Shaping a nanobody against an Lrp/AsnC family regulator

The target is an Lrp/AsnC family transcriptional regulator from Gammaproteobacteria, possibly a single domain of it. The site spans a helix, the following loop and a strand.

Target sequence: MGDVSLVNPELTGNKLTLLVSVEMERDRKDLYDAFKRVISQAAEVRHCYQITGNYDFMMVVTVPDIQAYESFVDRVLHTEANIRKFQTSVSLRTVKSSTEIPLSQ

Starting nanobody: QVQLVESGGGLVQPGGSLRLSCAASGFTVSSNDMYWVRQAPGKGPEWLSHMKPGSGETKYTDSVKGRFTISRDNAKNTLYLQMNSLKPDDTAVYYCVAWVLGSSYERYWGQGTQVTVSS

Computed backbone of the complex, before any changes:
């Protein structure tokens, strides 16, 4: 058995990337900490940033299909105590993705 | 203006029944995710039941499965929770909750209705 099927993206089935903006109801540290704990336990969430502007957080969520996303929403977002609203955008294409930080010469 | 108004709470003896109502305005109950949530003193909120938009598929937490029934009346734009075989542990404030789709999904809570189960 050559490469294990766990590294084949088609066999993992995570074909959708969603950008989810979240607005919190109350600006309380204990409620923000509870949200962050839930998010850190959610395997679907690849990244979560606290941001400026009209929303408090931006998340990158990967799932195999839209039904899996709906299940994630029901389990993680709908029942989270401090979420007032959220908005979902589907990533259509990755235009650029880089992990290196350029160094000035 | 989204509003959710619960009613039907009260004092009931163990083994009794109550039906809670949640009158909704400003959105269509059948088009949005609807929940019943309860909160007992000193405890976190417990999400009891979910009714999905459209089909009306329902889900329940284990503690109420078989005793509580979520339903809706689309003509009255009203959500219901039929509670049977009530126990003292069911004592709580019961809330109707909606996730309403506009430009984004927004969560709305009713004011809550008190249910007390005691002899």
């Amino acid at each position: 058995m050559g490469d294990v099927s766990l590294v084949n993206p088609e066999l993992t089935g995570n074909k959708l990337t969603l950008l989810v903006s979240v607005e919190m109801e109350r600006d309380r540290k204990d409620l923000y900490d509870a949200f962050k704990r839930v998010i850190s336990q959610a395997a679907e969430v690849r990244h979560c940033y606290q941001i400026t502007g009209n929303y408090d957080f931006m998340m990158v969520v990967t799932v195999p299909d839209i039904q899996a996303y709906e299940s994630f929403v029901d389990r993680v977002l709908h029942t989270e105590a401090n979420i007032r609203k959220f908005q979902t955008s589907v990533s259509l294409r990755t235009v650029k993705s880089s992990t290196e930080i350029p160094l000035s010469q | 203006q989204v509003q959710l108004v619960e009613s039907g709470g009260g004092l009931v003896q163990p083994g009794g029944s109550l039906r809670l109502s949640c009158a909704a305005s400003g959105f269509t109950v059948s088009s949005n995710d609807m929940y019943w949530v309860r909160q007992a003193p000193g405890k976190g909120p417990e999400w009891l039941s979910h009714m999905k938009p459209g089909s009306g598929e329902t889900k329940y937490t284990d503690s109420v499965k078989g005793r509580f029934t979520i339903s809706r009346d689309n003509a009255k734009n009203t959500l219901y929770l039929q509670m049977n075989s009530l126990k003292p542990d069911d004592t709580a404030v019961y809330y109707c909750v909606a996730w309403v789709l506009g430009s984004s999904y927004e969560r709305y809570w009713g004011q809550g209705t008190q249910v007390t189960v005691s002899s």

Numbering is sequential along each chain and follows no antibody scheme. The target's helix carries Glu70, Asp74 and His78, its loop runs from Thr79 to Ile83, and its strand continues from Arg84 to Gln87. The nanobody meets the helix with CDR1 and CDR2 and lays CDR3 along the loop and strand. Every structure here, and every gain, loss or tie, is computed rather than measured. Each round alters the baseline, the best nanobody so far.

The Lys52Arg and Ser103Asp variant is set against the starting design, and its predicted binding is superior. Arg52, in CDR2, keeps lysine's salt bridge to target Asp74, while Asp103, in CDR3, only grazes target Gln87, as serine does. These contacts do not explain the gain. Both substitutions enter the baseline.

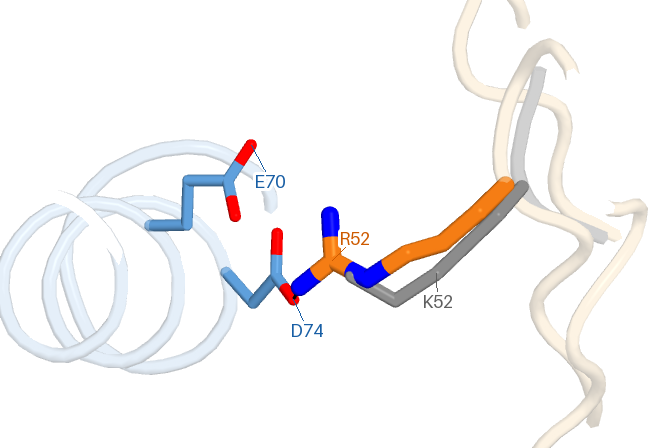
Lys52Arg beside target Glu70 and Asp74, with the old side chain gray, the new one orange and target residues blue. In every panel, a dashed line is a polar contact in that particular model; the discussion ignores those that don't recur across predictions.

Following Tyr35Ile and Tyr105His, the modelled complex shows impaired binding. Tyr35, in CDR1, rests against target His78 and hydrogen bonds to it, whereas the shorter, nonpolar isoleucine hardly reaches it. Binder Trp47 also loses its packing there. His105 preserves CDR3's contacts with target Phe86. New links from binder Lys59 to target Asp74 and binder Asp103 to target Gln87 evidently cannot compensate, and the baseline stands.

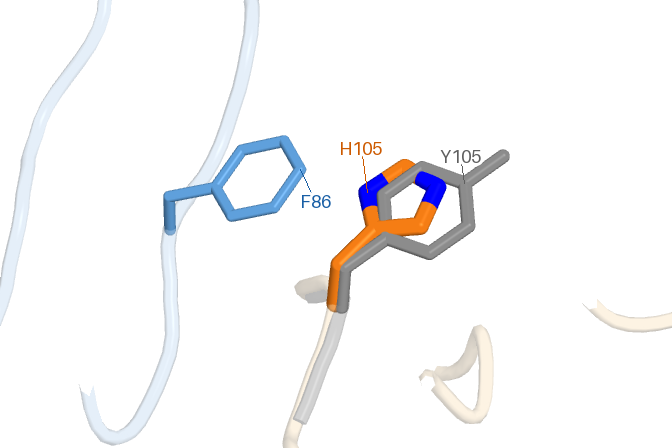
Tyr105His beside target Phe86.

Glu57Asp with Tyr105His is predicted to make no difference to binding. Neither acid at CDR2 position 57 holds a lasting target contact, and histidine, like tyrosine, lies against target Phe86 and pairs with its backbone. Histidine thus seems tolerated, which points to Tyr35Ile as the previous round's liability. Neither substitution is kept.

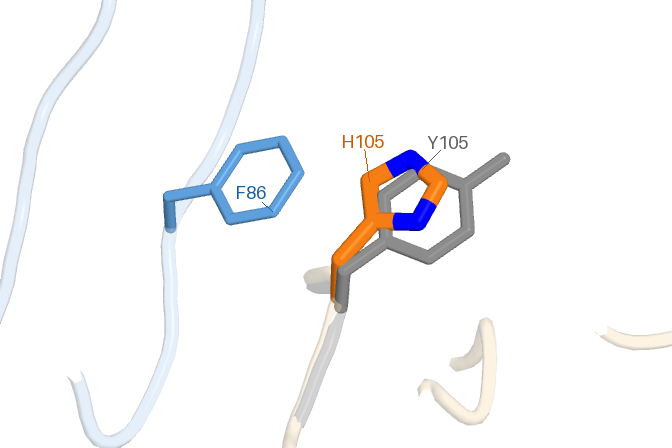
Position 105, as tyrosine and histidine, with target Phe86.

Swap in Tyr35Lys and Tyr105Arg, and the nanobody is predicted to end up a far weaker binder. Flexible cations replace the rings that lie against target His78 and Phe86, plausibly sacrificing packing. No reliable placement emerges to show their contacts, and the pair is dropped.

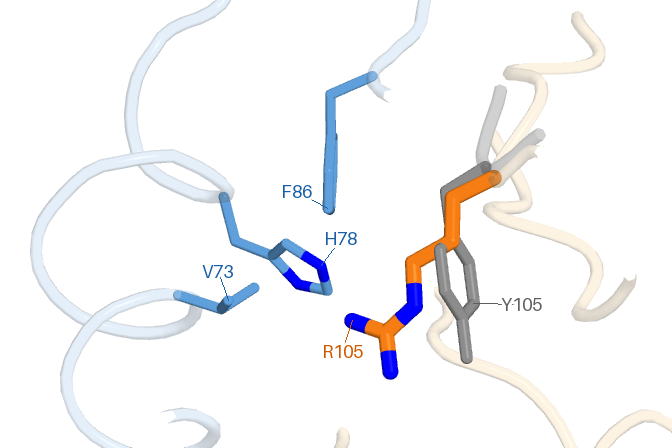
Tyr105Arg near target Val73, His78 and Phe86.

The Asp33Tyr and Asp103Asn change greatly hurts predicted binding. Asp33, in CDR1, touches target His78 but sits near the like charge of target Asp74. Tyrosine removes that charge while adding bulk that may not fit, and asparagine neutralizes a residue that only brushes target Gln87. The modelled complex is too uncertain to confirm crowding, and the baseline stays.

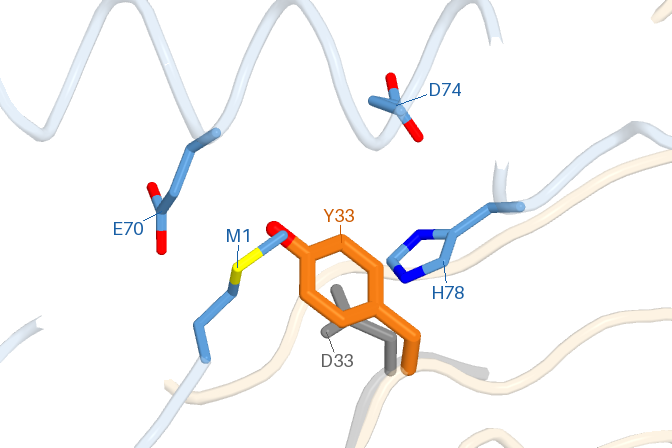
Asp33Tyr near target Glu70, Asp74 and His78.

Set against the baseline, the Ser55Asp and Tyr105Trp variant has inferior computed binding. CDR2 position 55 makes no persistent contact before or after, and tryptophan repeats tyrosine's packing and backbone bond with target Phe86. The contacts leave the loss unexplained, and both substitutions are discarded.

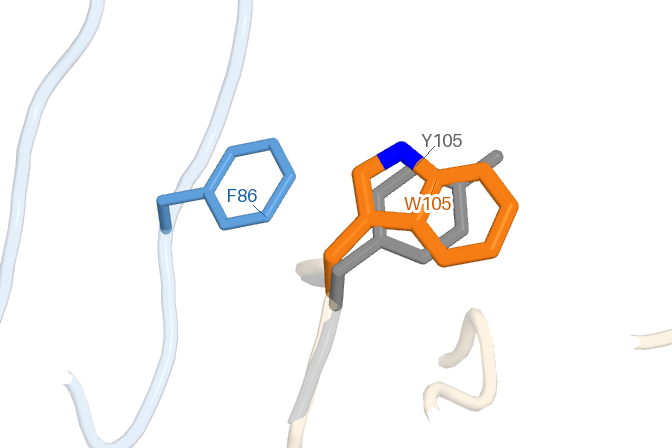
Tyr105Trp beside target Phe86.

Following Ser104Ala and Arg107Gln, both in CDR3, the complex shows improved predicted binding. Alanine retains serine's packing against target Gln87 and adds target Lys85. Glutamine keeps arginine's hydrogen bonds to the target backbone at Glu80, Ile83 and Arg84, and trades the one at Ala81 for packing. A neutral amide can serve backbone partners well, and may sit more easily near the target's basic strand. Binder Trp99 loses contact with target Arg84. Either substitution could supply the gain, and both are carried forward.

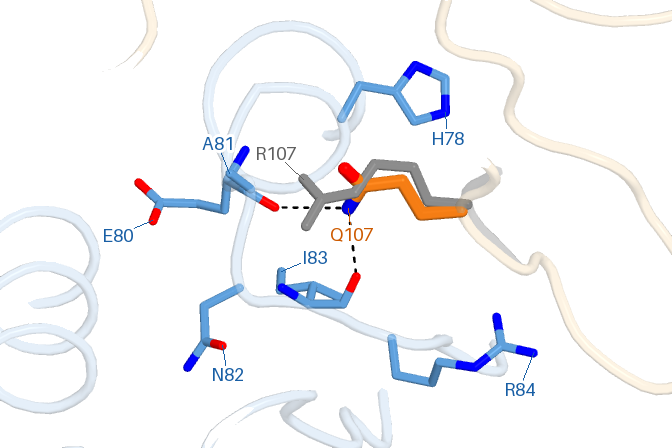
Arg107Gln along target Glu80, Ala81, Ile83 and Arg84.

Asp33Ser with Tyr105Thr is predicted to improve binding. Serine gives up most contact with target His78 but removes the negative charge beside target Asp74, which may relieve repulsion. Threonine keeps the backbone bond and packing with target Phe86 without needing a ring. Elsewhere, binder Arg52 gains a salt bridge to target Glu70, binder Trp47 exchanges packing against target His78 for a bond to its backbone, and the backbone of binder Asp103 bonds to target Gln87. The pair joins the baseline with the credit undivided.

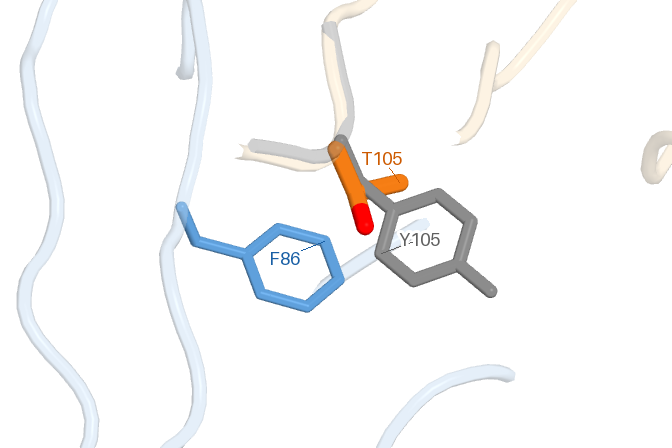
Tyr105Thr beside target Phe86.

With Tyr35Gln and Thr105Ala swapped in, the nanobody is expected to bind far more weakly. Glutamine can hydrogen bond but lacks the aromatic face that tyrosine offers target His78, and alanine has less surface than threonine to offer target Phe86. Lost packing is only an inference, since the variant cannot be placed with confidence. It is set aside.

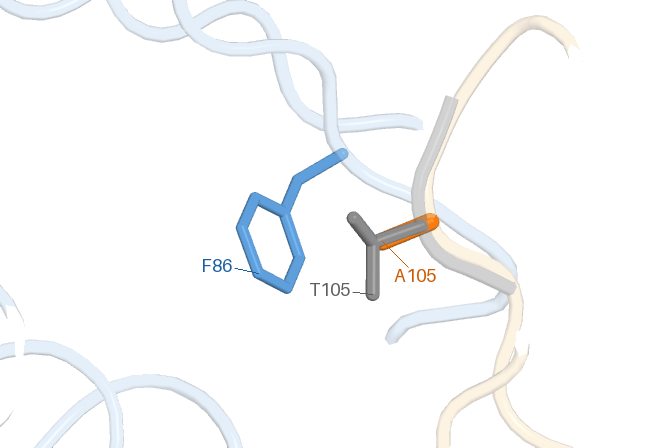
Thr105Ala beside target Phe86, with the variant overlaid on the baseline pose.

The Tyr35Phe and Asp103Leu change severely hurts computed binding. Phenylalanine still lies against target His78 but has no hydroxyl to bond with it. With leucine, position 103 loses its backbone bond to target Gln87 and has no stable contact left. Binder Trp47 regains packing against target His78. Either missing hydrogen bond could matter, and the baseline is retained.

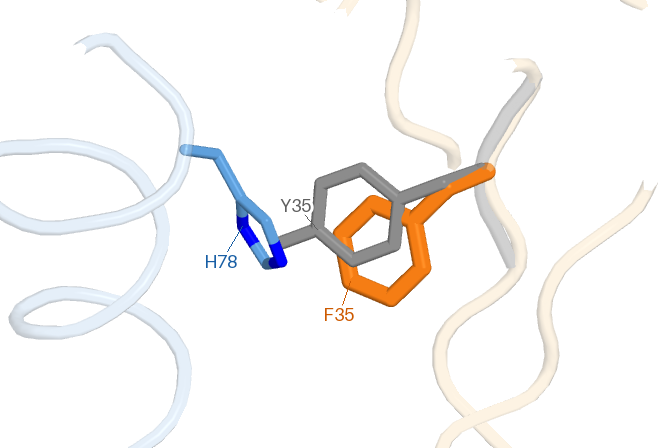
Tyr35Phe beside target His78, with the baseline overlaid on the variant's pose.

The Ser33Lys and Asp103Thr variant is compared with the baseline, and its predicted binding is far inferior. Lysine might seem to complement target Asp74, but it is much longer than the serine that skims target His78. Threonine may meanwhile disturb the backbone bond to target Gln87. Without a trustworthy structure the cause stays open, and neither is adopted.

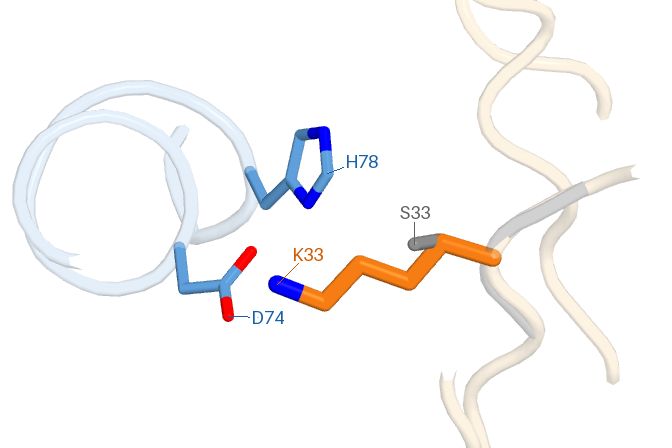
Ser33Lys near target Asp74 and His78, overlaid on the baseline pose.

Following Tyr35Lys and Arg52Lys, the modelled complex shows greatly impaired binding. Lys35 bonds to the backbone of target His78 without reproducing tyrosine's packing, and binder Trp47 loses its own bond to that backbone. Lys52 bridges to target Asp74 but, unlike arginine, not to Glu70. A polar contact at position 35 may be a poor replacement for the ring. The baseline holds.

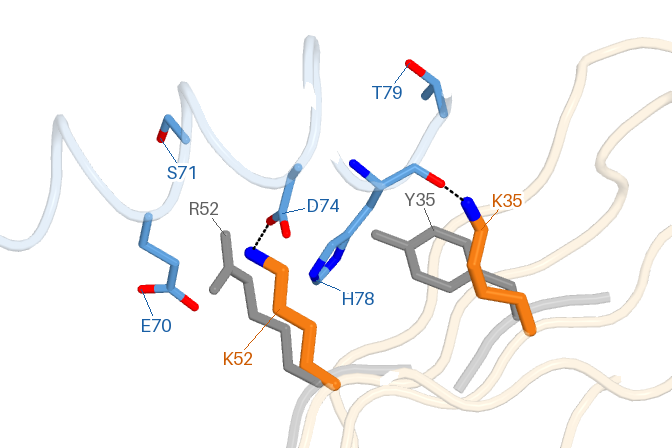
Arg52Lys and Tyr35Lys near target Glu70, Asp74 and His78.

Trp99Asn with Thr105Tyr is expected to impair binding severely. Trp99, in CDR3, spreads its indole over target His78, Ile83 and Phe86 and hydrogen bonds to the His78 backbone. Asparagine is too small to cover that surface, though its actual contacts cannot be modelled reliably. Because earlier baselines accommodate Tyr105, losing tryptophan is the likelier cause. The pair is rejected.

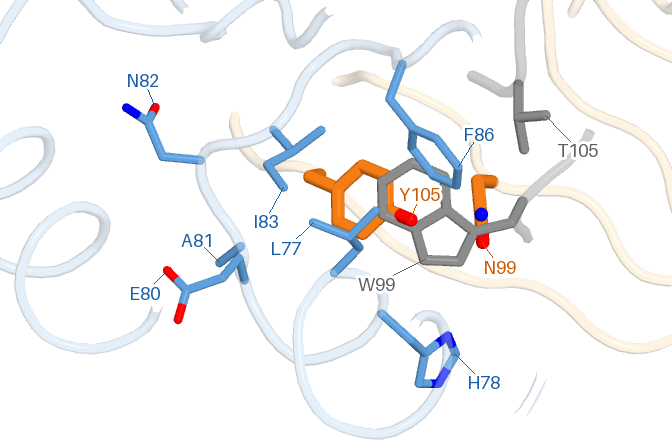
Trp99Asn and Thr105Tyr near target His78, Ile83 and Phe86.

Swap in Arg52Leu and Ala104Trp, and the nanobody is predicted to bind much like the baseline. Leucine forfeits the salt bridges to target Glu70 and Asp74. Tryptophan extends alanine's packing beyond target Lys85 and Gln87 to Ser21, Tyr55 and Phe86. A gain may offset a loss, or both effects may be small. Neither substitution is carried forward.

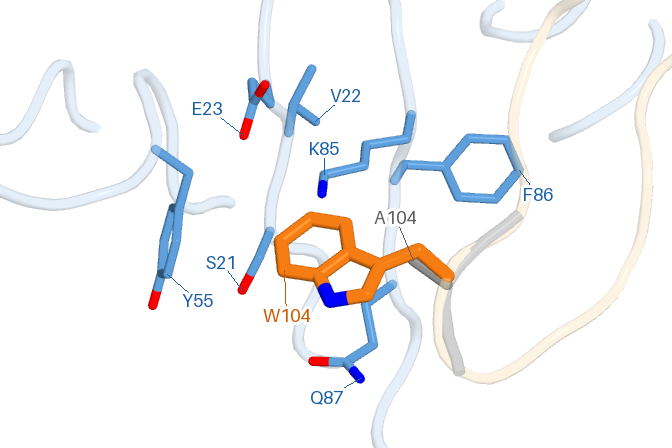
Ala104Trp among target Ser21, Tyr55, Lys85, Phe86 and Gln87.

The Trp99Arg and Thr105Arg change hurts predicted binding by a wide margin. Both original residues touch target Phe86, and their replacements would bring positive charge toward a strand already bearing Arg84 and Lys85. Repulsion and loss of the indole are plausible causes, but the variant has no dependable placement and is dropped.

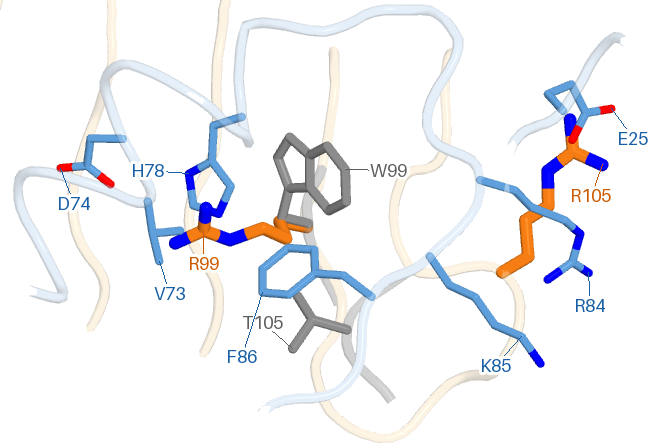
Trp99Arg and Thr105Arg near target His78, Arg84, Lys85 and Phe86, overlaid on the baseline pose.

Against the baseline, the Trp99Asn and Ala104Val variant has far inferior computed binding. Valine adds a branched side chain where alanine meets target Lys85 and Gln87, and asparagine again removes the indole from target His78, Ile83 and Phe86. The new contacts are uncertain, but the same loss with a different partner further implicates position 99. Nothing is kept.

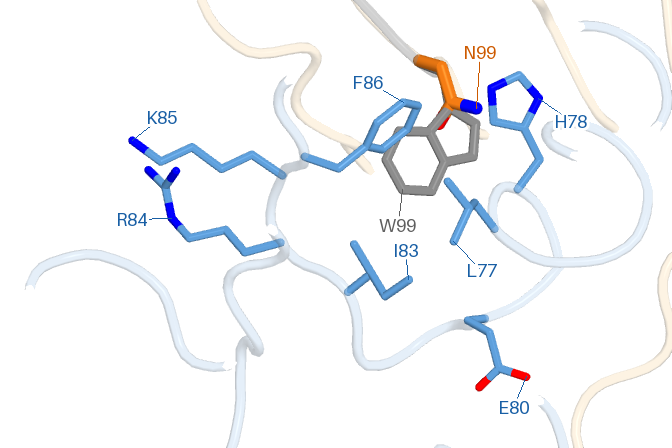
Trp99Asn near target His78, Ile83 and Phe86, overlaid on the baseline pose.

Following Tyr35Leu and Trp99Tyr, the complex shows much poorer predicted binding. Leucine scarcely reaches target His78, which Tyr35 both covers and bonds to. Tyr99 still touches target His78 and Phe86, but its hydrogen bond moves to the backbone of target Ile83. The nanobody shifts, losing the links from its Trp47 to target His78 and Ala81 and from its Asp103 to target Gln87. The original rings may together fix the binder's orientation, and both stay.

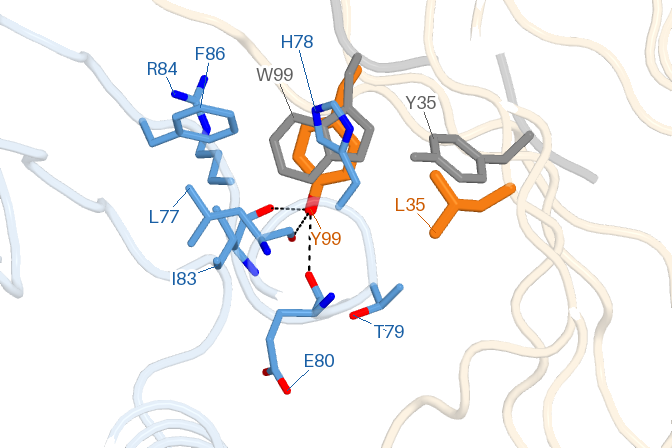
Trp99Tyr and Tyr35Leu near target His78, Ile83 and Phe86.

Arg52Lys with Glu106Val is predicted to leave binding unchanged. Lysine only brushes target Asp74, where arginine bridges both helix acids. Valine, in CDR3, keeps glutamate's packing against target Lys85 but loses the salt bridge to target Arg84. Binder Gln107 also loses a bond it makes in the current baseline to the backbone of target Ala81. These salt bridges appear dispensable, suggesting that Tyr35Lys drives the earlier loss alongside Arg52Lys. The baseline stands.

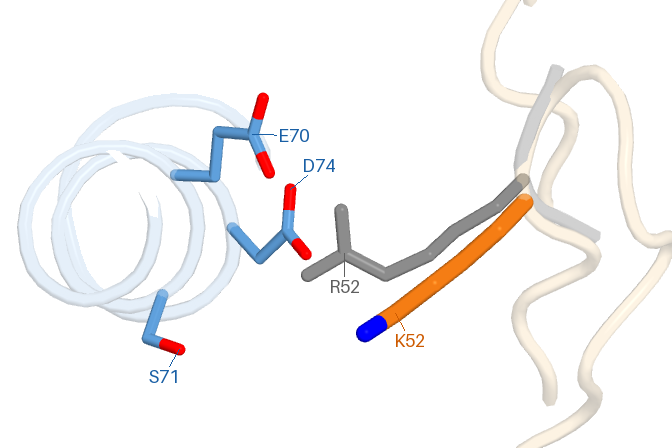
Arg52Lys near target Glu70, Ser71 and Asp74.

Swap in Ser33Met and Tyr35Arg, and the nanobody is predicted to end up a weaker binder. Methionine contacts target His78 more fully than serine does. Arginine also lies against His78, but its hydrogen bond goes to the backbone of target Asp74 instead. Binder Trp47 loses its contacts with target His78 and Ala81, so the added packing apparently cannot replace the arrangement around tyrosine. The pair is not adopted.

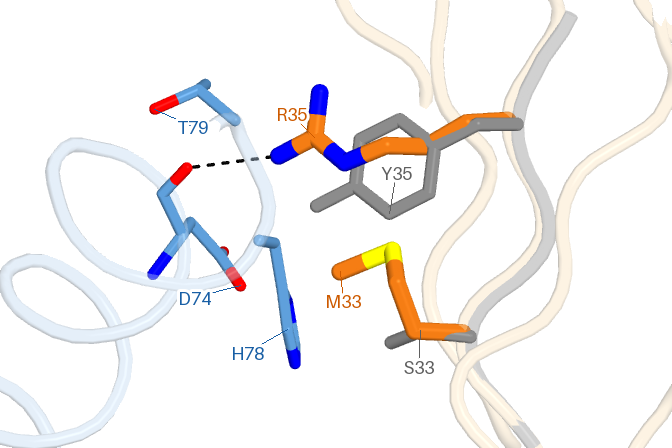
Tyr35Arg and Ser33Met near target Asp74, His78 and Thr79.

The best design overall is the baseline reached in the eighth round, carrying Asp33Ser, Lys52Arg, Ser103Asp, Ser104Ala, Tyr105Thr and Arg107Gln. It is predicted to bind far better than the starting nanobody, and its interface is modelled with confidence.

Final nanobody: QVQLVESGGGLVQPGGSLRLSCAASGFTVSSNSMYWVRQAPGKGPEWLSHMRPGSGETKYTDSVKGRFTISRDNAKNTLYLQMNSLKPDDTAVYYCVAWVLGDATEQYWGQGTQVTVSS

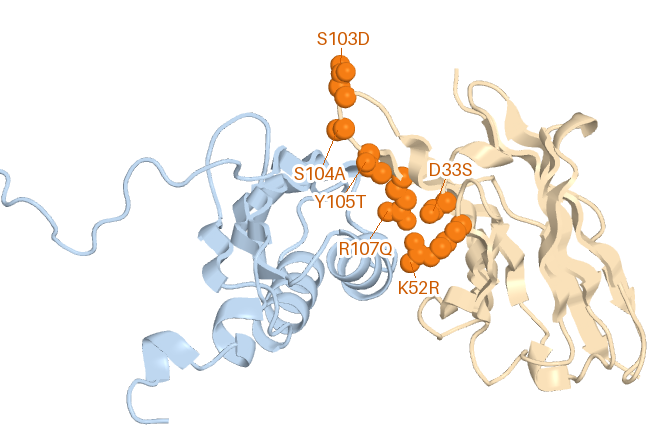
The final complex, with the target pale blue, the binder pale orange and side chains that differ from the start as orange spheres.

The predictions favor a binder that holds target His78 with Tyr35 and Trp99, supported by framework Trp47. Position 35 appears to need both a ring and a hydroxyl, and position 99 a broad indole that also covers target Ile83 and Phe86. Every variant replacing either fares worse, although each carries a second substitution. At binder position 33, small, neutral serine is favored near target Asp74, while tyrosine, lysine and methionine occur only in losing pairs.

Along the target's loop and strand, the predictions favor hydrogen bonds to the backbone, made by binder Gln107 and by the main chain at position 105, where threonine, tyrosine and histidine all seem acceptable. Binder position 104 suits alanine and appears to have room for tryptophan. Asp103 is worth retaining, though its contribution is never isolated. The salt bridges from binder positions 52 and 106 look negotiable. The main thing to avoid is trading the aromatic packing and hydrogen bonds around target His78 for smaller or charged side chains.